The target is bL21, a protein of the large subunit of the bacterial ribosome. The binder, a nanobody, is modelled against a site made of β-strands and neighbouring loops.

Target sequence: MYAVFQVSGFQFNAEEGEVLRIPLQKVDKGSKLDFDEVLLLKDDDTTLIGNPLVDGAKIEAEVLEHGKDGKITIYKYKRRTKYRLTQGHRQDFSEIKINKIIAPEK

Starting nanobody: QWQLVESGGGLVQAGGSLRLSCTASGFPDIISYEGWYRQTAGNEREWVAFIFQIGLLVYADSVKGRFTISRDNAKNTVYLQMNSLKPEDTAVYYCAALTSSDLRHYHWGQGTPVTVSS

Folding the sequences together gives this model.
Amino acid sequence: MYAVFQVSGFQFNAEEGEVLRIPLQKVDKGSKLDFDEVLLLKDDDTTLIGNPLVDGAKIEAEVLEHGKDGKITIYKYKRRTKYRLTQGHRQDFSEIKINKIIAPEK
Amino acid sequence: QWQLVESGGGLVQAGGSLRLSCTASGFPDIISYEGWYRQTAGNEREWVAFIFQIGLLVYADSVKGRFTISRDNAKNTVYLQMNSLKPEDTAVYYCAALTSSDLRHYHWGQGTPVTVSS
């Protein structure tokens, strides 16, 4: 299962077990985080697009580490080439592991 | 203030093609995702195709292989290329956008009617 979600104004995508950097979260290493700003859930059989969020969806993650002045991958339009570009954005960050992607209910 | 301006709707015969455009202007923030809904009389709007800030494209099953969404960010314009049109594609097509600062409310265009005749 694959999710697109927003954290601190930036959009990320992930599957369970993936490790990614997000803007610094003010919690201790080892803390559990929940993200509910989920825009899309997708698996092989279904696509749940938000209206505008996927209500009841949640991403459970765990803080592995914090760091200073490190790259966070963001997506940005590059004006002259008319395509999407993954860019390194430098700021304080939390490295998180996606433990579980919870689909909405019923 | 902000605007979403739709164009390209009209009347077309089955098997034909149309290209819808949605041009965004005046948004104070980054558009997180945008795309197309459609609505027939007496029914709720249903999603058709979306493009996300991260470049992911998604399509409703009913339009996969026939419709293509794309974006020209220099023009702040999203296109929906509709090929192999069928009478059941007849609807009012709405552009919808979310900004990164307000994920609770779609910003809607005015709608552009599409009629596919037999």
């Amino acid at each position: 299962m694959y999710a697109v979600f927003q954290v601190s104004g930036f959009q990320f995508n992930a599957e369970e077990g993936e490790v990614l950097r997000i803007p610094l979260q003010k919690v201790d290493k080892g803390s559990k985080l929940d993200f509910d700003e989920v825009l899309l859930l997708k698996d092989d059989d279904t696509t749940l697009i938000g209206n505008p969020l996927v209500d009841g969806a949640k991403i459970e993650a765990e803080v592995l580490e914090h760091g200073k002045d490190g790259k966070i991958t963001i997506y940005k339009y590059k004006r002259r080439t008319k395509y999407r570009l993954t860019q390194g954005h430098r700021q304080d960050f939390s490295e998180i592991k996606i433990n579980k992607i919870i689909a909405p209910e019923k | 203030q902000w605007q979403l301006v739709e164009s390209g709707g009209g009347l077309v015969q089955a098997g034909g093609s149309l290209r819808l455009s949605c041009t965004a202007s005046g948004f104070p923030d980054i558009i997180s995702y945008e795309g197309w809904y459609r609505q027939t009389a007496g029914n709720e709007r249903e999603w058709v195709a979306f493009i996300f800030q991260i470049g992911l494209l998604v399509y409703a099953d009913s339009v996969k292989g026939r419709f293509t969404i794309s974006r020209d960010n220099a023009k702040n314009t999203v296109y929906l290329q509709m090929n192999s049109l069928k009478p059941e594609d007849t609807a009012v097509y709405y552009c919808a956008a979310l900004t990164s600062s307000d994920l609770r409310h779609y910003h809607w265009g005015q709608g552009t009617p599409v009629t596919v005749s037999s």

On the target's strands, hydrophobic Val4, Leu39, Leu40 and Ile49 lie alongside polar Gln6, Gln11 and Asn13, while a loop presents Gly50 through Leu53. Numbering is sequential along each chain and follows no antibody scheme. All structures and binding effects described here come from computation rather than measurement.

## Step 1: Position 33

The first mutation puts methionine in place of Tyr33, a CDR1 residue that touches target Leu39 and hydrogen-bonds to the backbone of Gly50 and Pro52. Predicted binding is greatly improved, and this variant becomes the baseline. Met33 gives up the hydrogen bonds, keeps Leu39 and reaches target Ile49. A flexible, nonpolar chain probably fits this hydrophobic patch better.

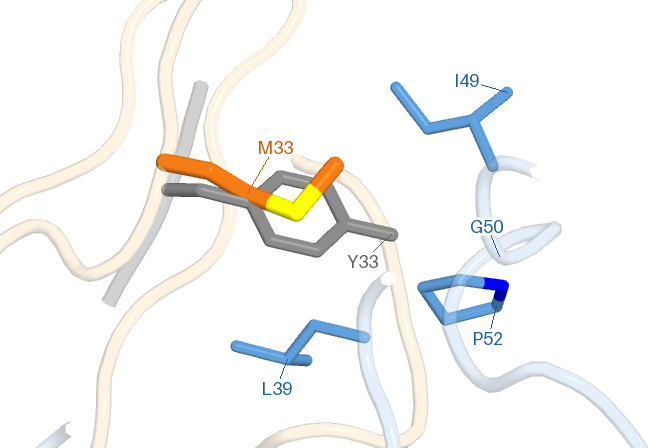
Methionine (orange) in place of Tyr33 (gray), with target Leu39, Ile49, Gly50 and Pro52 in blue. Dashes in these pictures mark polar contacts in a single prediction; some don't hold up in repeat predictions, and the text doesn't count them.

## Step 2: Position 50

In CDR2, isoleucine goes in place of Phe50, which rests on target Ile49. Predicted binding is essentially unchanged, so the baseline stays. Ile50 also meets Ile49, suggesting that the ring is dispensable, although binder Met33 and Val58 lose some packing.

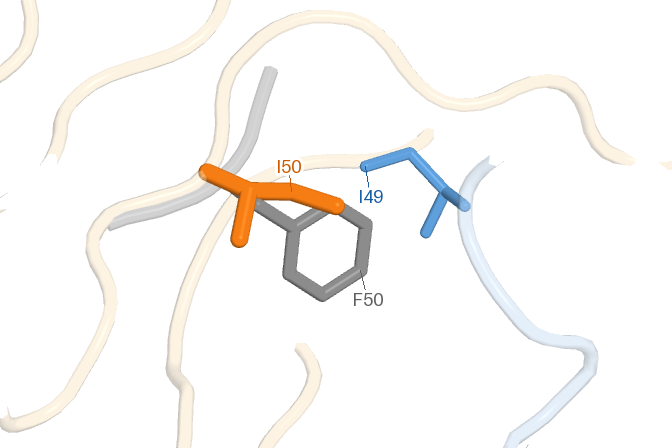
Isoleucine in place of Phe50, beside target Ile49.

## Step 3: Positions 56 and 100

Two mutations come together: aspartate in place of Leu56, which touches target Tyr2, and arginine in place of Ser100, whose backbone hydrogen-bonds to target Gln6. The pair improves predicted binding, and both are carried forward.

Asp56 hydrogen-bonds to target Tyr2 and Asn13 and touches Val4, while Arg100 keeps the backbone bond. The nanobody shifts, its Ile54 trading target Val4 for Phe12 and its Gln53 leaving target Tyr75. The new polar contacts may help, but neither mutation can be credited alone.

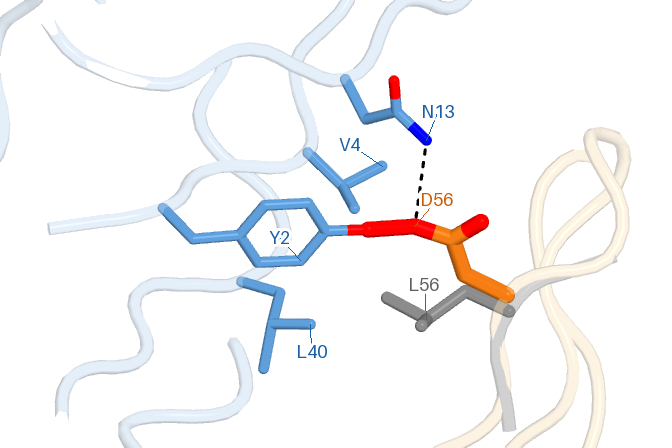
Aspartate in place of Leu56, with target Tyr2, Val4, Asn13 and Leu40.

## Step 4: Position 32

Next is glycine in place of Ser32, a CDR1 residue that hydrogen-bonds to target Gln11 through both backbone and side chain. Predicted binding is sharply reduced, and serine stays. Gly32 keeps only the backbone bond, while binder Phe52 loses target Gln11 and binder Val58 loses target Leu40. The missing hydroxyl and a looser loop may both contribute.

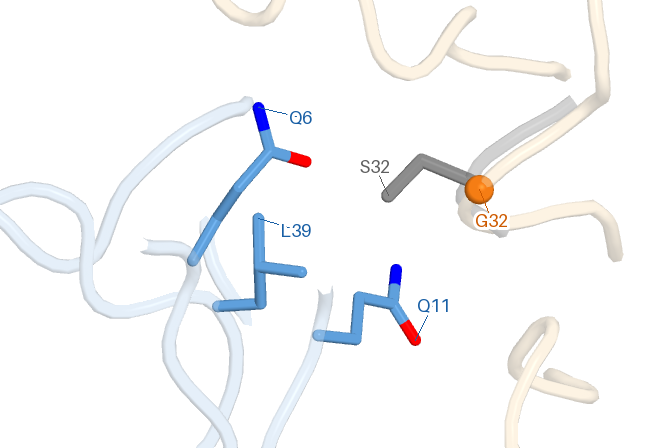
Glycine in place of Ser32, near target Gln6, Gln11 and Leu39.

## Step 5: Positions 54 and 98

This step combines aspartate in place of Ile54 with tyrosine in place of Leu98. Ile54, in CDR2, lies against target Gln11, Phe12 and Asn13 and makes a backbone hydrogen bond to Gln11; Leu98, in CDR3, touches target Pro52. Predicted binding is greatly reduced, and neither is kept. The variant cannot be placed reliably on the target, so its contacts are unknown. A partly buried charge or an oversized ring could be responsible.

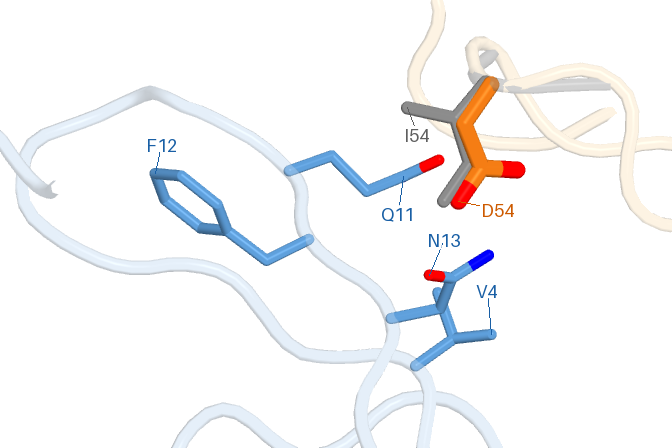
Aspartate in place of Ile54, overlaid on the baseline's pose, with target Val4, Gln11, Phe12 and Asn13.

## Step 6: Position 98

Alanine in place of Leu98 shortens a side chain that meets target Pro52. Predicted binding is improved, and Ala98 joins the baseline. It still touches Pro52, which binder Met33 now reaches too. Binder Asp56 gains packing against target Asn13, and binder Arg100 hydrogen-bonds to the backbone of target Gly9. The smaller residue plausibly lets the surrounding loops settle closer.

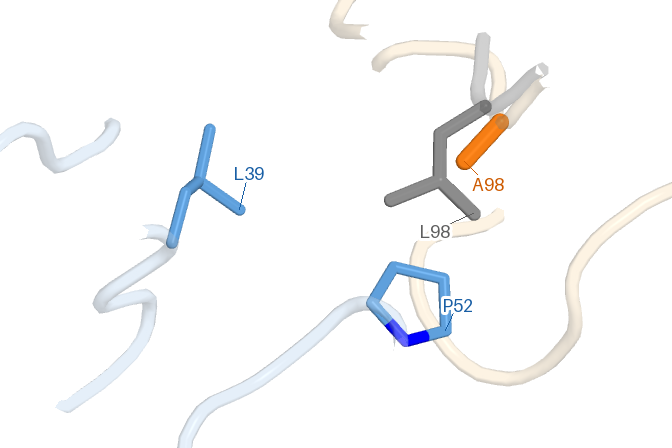
Alanine in place of Leu98, with target Leu39 and Pro52.

## Step 7: Positions 103 and 106

CDR3 receives methionine in place of Leu103 and serine in place of Tyr106. The leucine touches target Gln6, Glu37, Leu39 and Leu53; the tyrosine covers target Asn51 and Pro52 and hydrogen-bonds to the Gly50 backbone. Together the mutations strongly reduce predicted binding, and the baseline stands.

Met103 meets target Leu39, Pro52 and Leu53, while Ser106 only hydrogen-bonds to Asn51. Binder Ser32 and Phe52 also lose contacts with target Gln11, though binder Gln53 gains one. Lost cover over the target loop is a plausible cause, but the two effects cannot be separated.

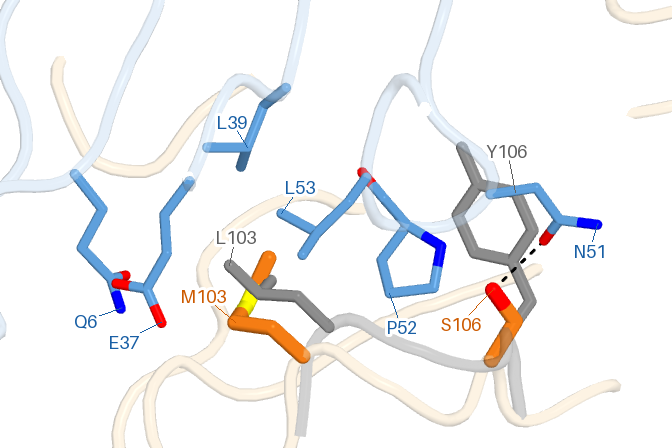
Methionine in place of Leu103 and serine in place of Tyr106, with the old binder overlaid on the new pose near target Gln6, Glu37, Leu39, Asn51, Pro52 and Leu53.

## Step 8: Position 54

Here histidine goes in place of Ile54, which contacts target Gln11, Phe12 and Asn13. Predicted binding is reduced, so isoleucine remains. His54 keeps the backbone bond, touches target Val4 and adds hydrogen bonds to Gln11 and Asn13, but leaves Phe12. Binder Asp56 loses packing too. The new bonds, which must compete with water, apparently do not repay the lost nonpolar contact.

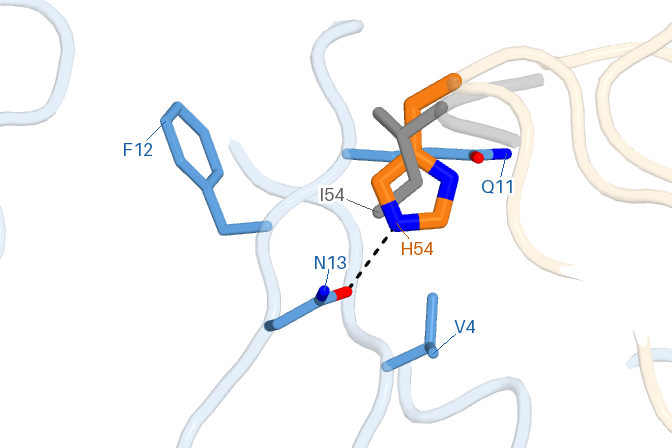
Histidine in place of Ile54, among target Val4, Gln11, Phe12 and Asn13.

## Step 9: Position 50

Threonine in place of Phe50 removes the ring lying against target Ile49. This leaves predicted binding about the same, and the baseline is retained. Thr50 still touches Ile49, though binder Met33 no longer does. Together with step 2, this suggests a tolerant position.

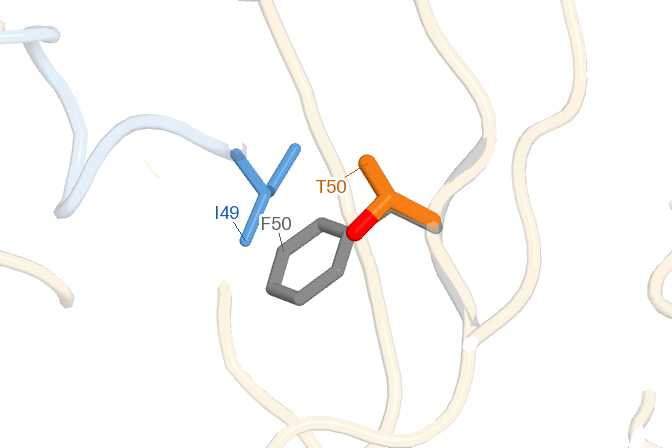
Threonine in place of Phe50, next to target Ile49.

## Step 10: Position 56

Valine is tried in place of Asp56, which hydrogen-bonds to target Tyr2 and Asn13 and lies against Val4 and Asn13. Predicted binding is practically unchanged, and aspartate stays. Val56 touches only Val4. The aspartate's hydrogen bonds therefore seem to add little net benefit, a further reason for caution in explaining step 3.

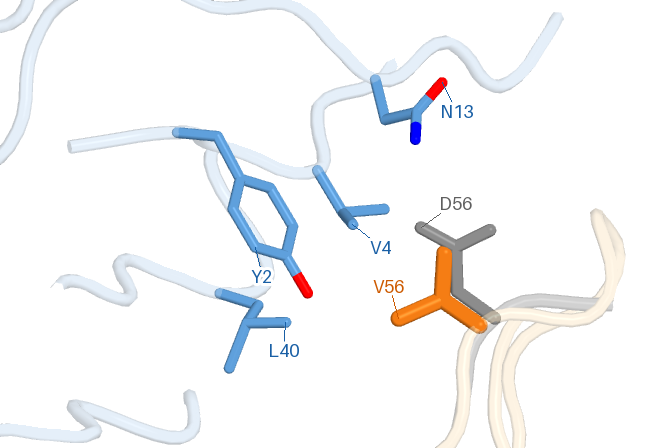
Valine in place of Asp56, with target Tyr2, Val4, Asn13 and Leu40.

## Step 11: Position 52

The mutation is leucine in place of Phe52, whose ring reaches from CDR2 to target Val4, Gln11, Leu39, Leu40 and Ile49. With predicted binding reduced, it is not kept. Leu52 retains only Val4 and Leu39. Binder Val58 picks up target Thr47 and Ile49, but this apparently cannot replace the breadth of the ring.

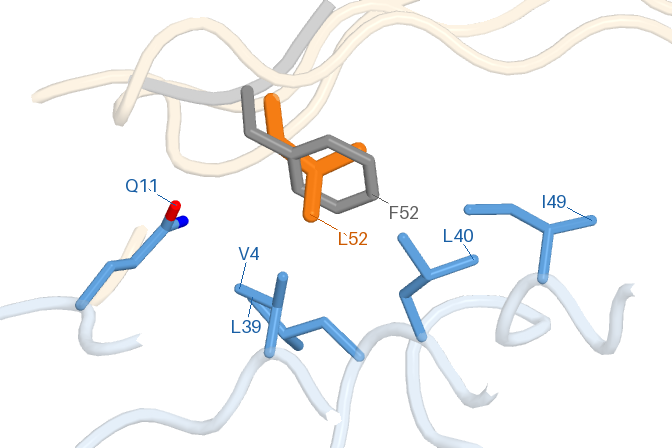
Leucine in place of Phe52, facing target Val4, Gln11, Leu39, Leu40 and Ile49.

## Step 12: Position 106

Valine goes in place of Tyr106, which covers target Asn51 and Pro52 and bonds to the Gly50 backbone. The result is reduced predicted binding, so tyrosine remains. Val106 touches Asn51 and Pro52 without the hydrogen bond, and binder Ser32 and Phe52 lose contacts with target Gln11. Either the ring or its hydroxyl could be what is missed.

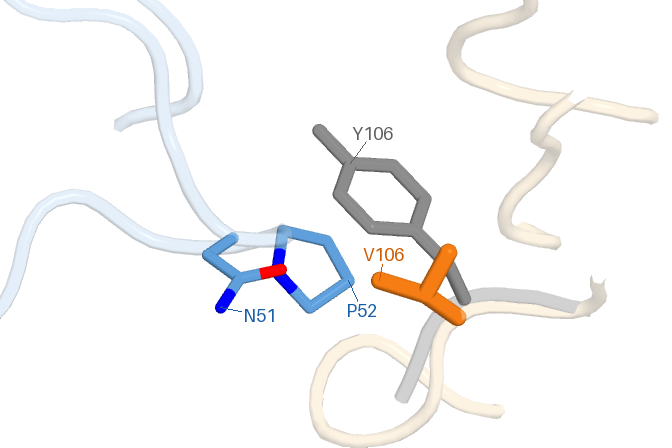
Valine in place of Tyr106, with the old binder overlaid on the new pose beside target Asn51 and Pro52.

## Step 13: Positions 33 and 106

Arginine in place of Met33 is paired with phenylalanine in place of Tyr106. The methionine touches target Leu39, Ile49 and Pro52, and the tyrosine engages target Gly50 through Pro52. Predicted binding is greatly reduced, and both mutations are dropped.

Arg33 keeps Leu39 and Pro52 and bonds to the Pro52 backbone, but loses Ile49. Phe106 keeps its packing without the Gly50 bond. A charge on the hydrophobic patch could be costly, though this pair alone cannot show that.

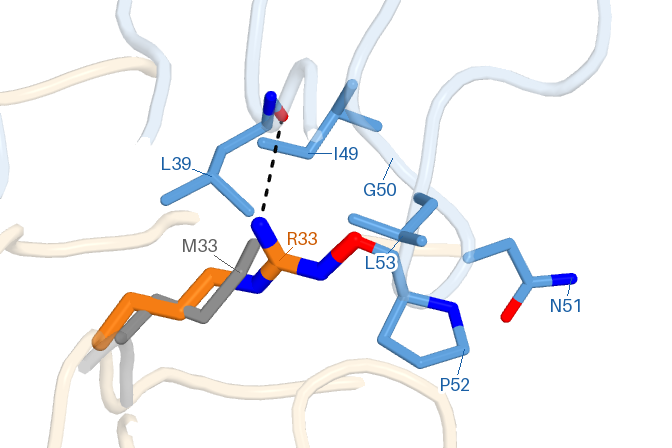
Arginine in place of Met33, with target Leu39 and Ile49 through Leu53.

## Step 14: Position 58

Serine in place of Val58 puts a small polar group where CDR2 touches target Leu40. Predicted binding is effectively unchanged, and valine stays. Ser58 maintains the contact, which seems not to require a hydrophobic side chain.

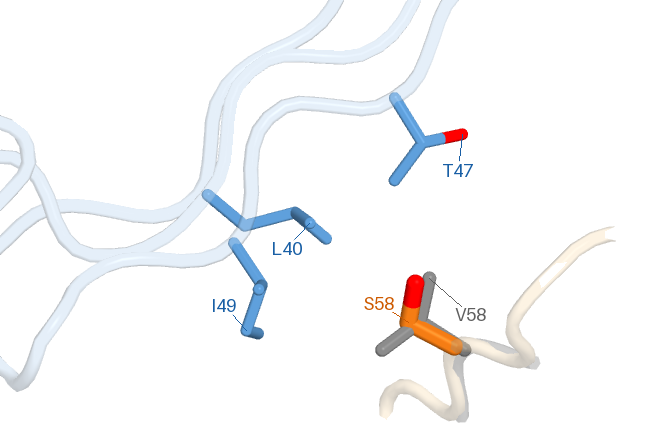
Serine in place of Val58, near target Leu40, Thr47 and Ile49.

## Step 15: Position 106

Phenylalanine in place of Tyr106 now comes alone, removing the hydroxyl that bonds to the backbone of target Gly50. Predicted binding is about the same, so the baseline holds. Phe106 still covers target Asn51 and Pro52. Set beside valine, this suggests that the ring matters more than the hydrogen bond. It also points to Arg33 as the main liability in step 13.

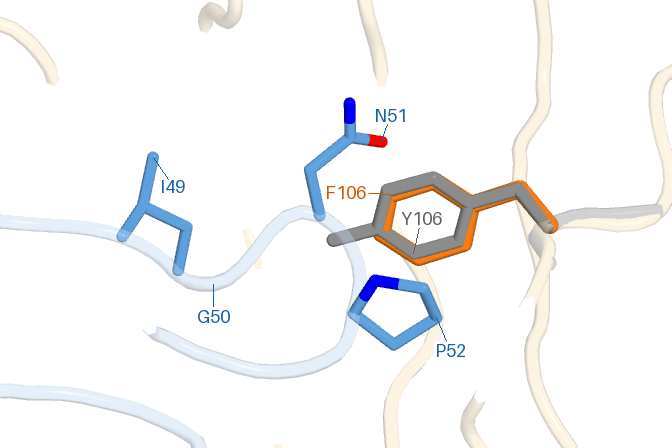
Phenylalanine in place of Tyr106, with target Ile49, Gly50, Asn51 and Pro52.

## Step 16: Position 52

Lysine goes in place of Phe52, the ring spanning target Val4, Gln11, Leu39, Leu40 and Ile49. Predicted binding is severely reduced, and phenylalanine is retained. No dependable model of the complex emerges, so contacts cannot explain the loss. A narrow, charged chain is probably a poor match for this broad, mostly nonpolar surface.

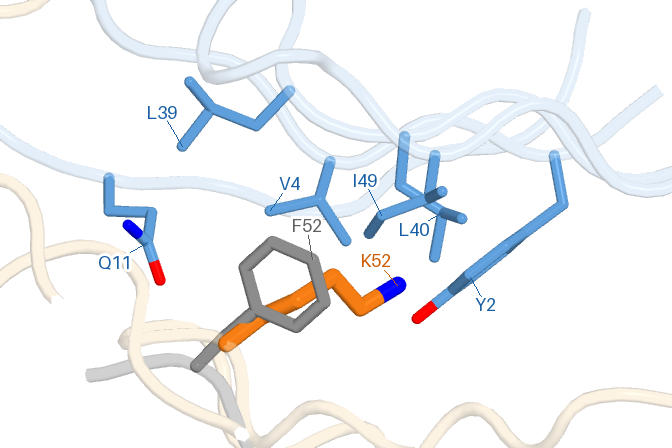
Lysine in place of Phe52, overlaid on the baseline's pose, with target Tyr2, Val4, Gln11, Leu39, Leu40 and Ile49.

## What the target asks of a binder

The best design of the series is the baseline from step 6, carrying Met33, Asp56, Ala98 and Arg100. Its predicted binding is greatly improved over the start, and its interface is modelled with confidence.

Final nanobody: QWQLVESGGGLVQAGGSLRLSCTASGFPDIISMEGWYRQTAGNEREWVAFIFQIGDLVYADSVKGRFTISRDNAKNTVYLQMNSLKPEDTAVYYCAAATRSDLRHYHWGQGTPVTVSS

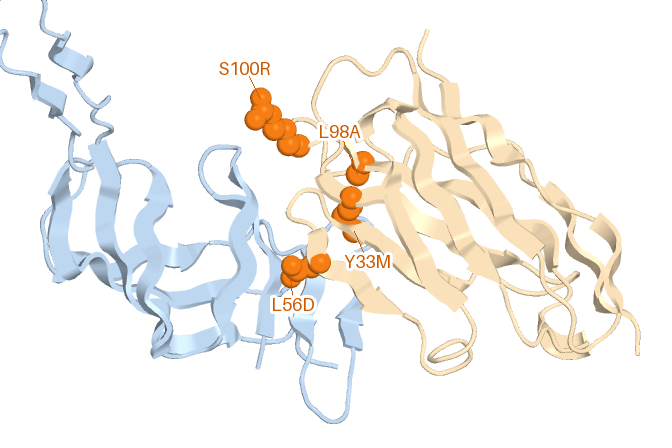
The final complex, with the target pale blue, the binder pale orange and side chains that differ from the start as orange spheres.

The predictions favor nonpolar cover for the target's strands and adjoining loop. On the binder, that means flexible methionine at 33, a broad aromatic ring at 52, isoleucine at 54 and either tyrosine or phenylalanine at 106. They also favor serine at 32, bonded to target Gln11, and a small residue at 98 beside target Pro52. Binder positions 50, 56 and 58 tolerate the single mutations tried, while the contributions of Arg100 and Leu103 are never isolated.

The predictions argue against glycine at 32, histidine at 54, removing the rings at 52 or 106, and positive charge at 52 and probably 33. At this site, extra hydrogen bonds appear to be a poor trade for well-fitted packing.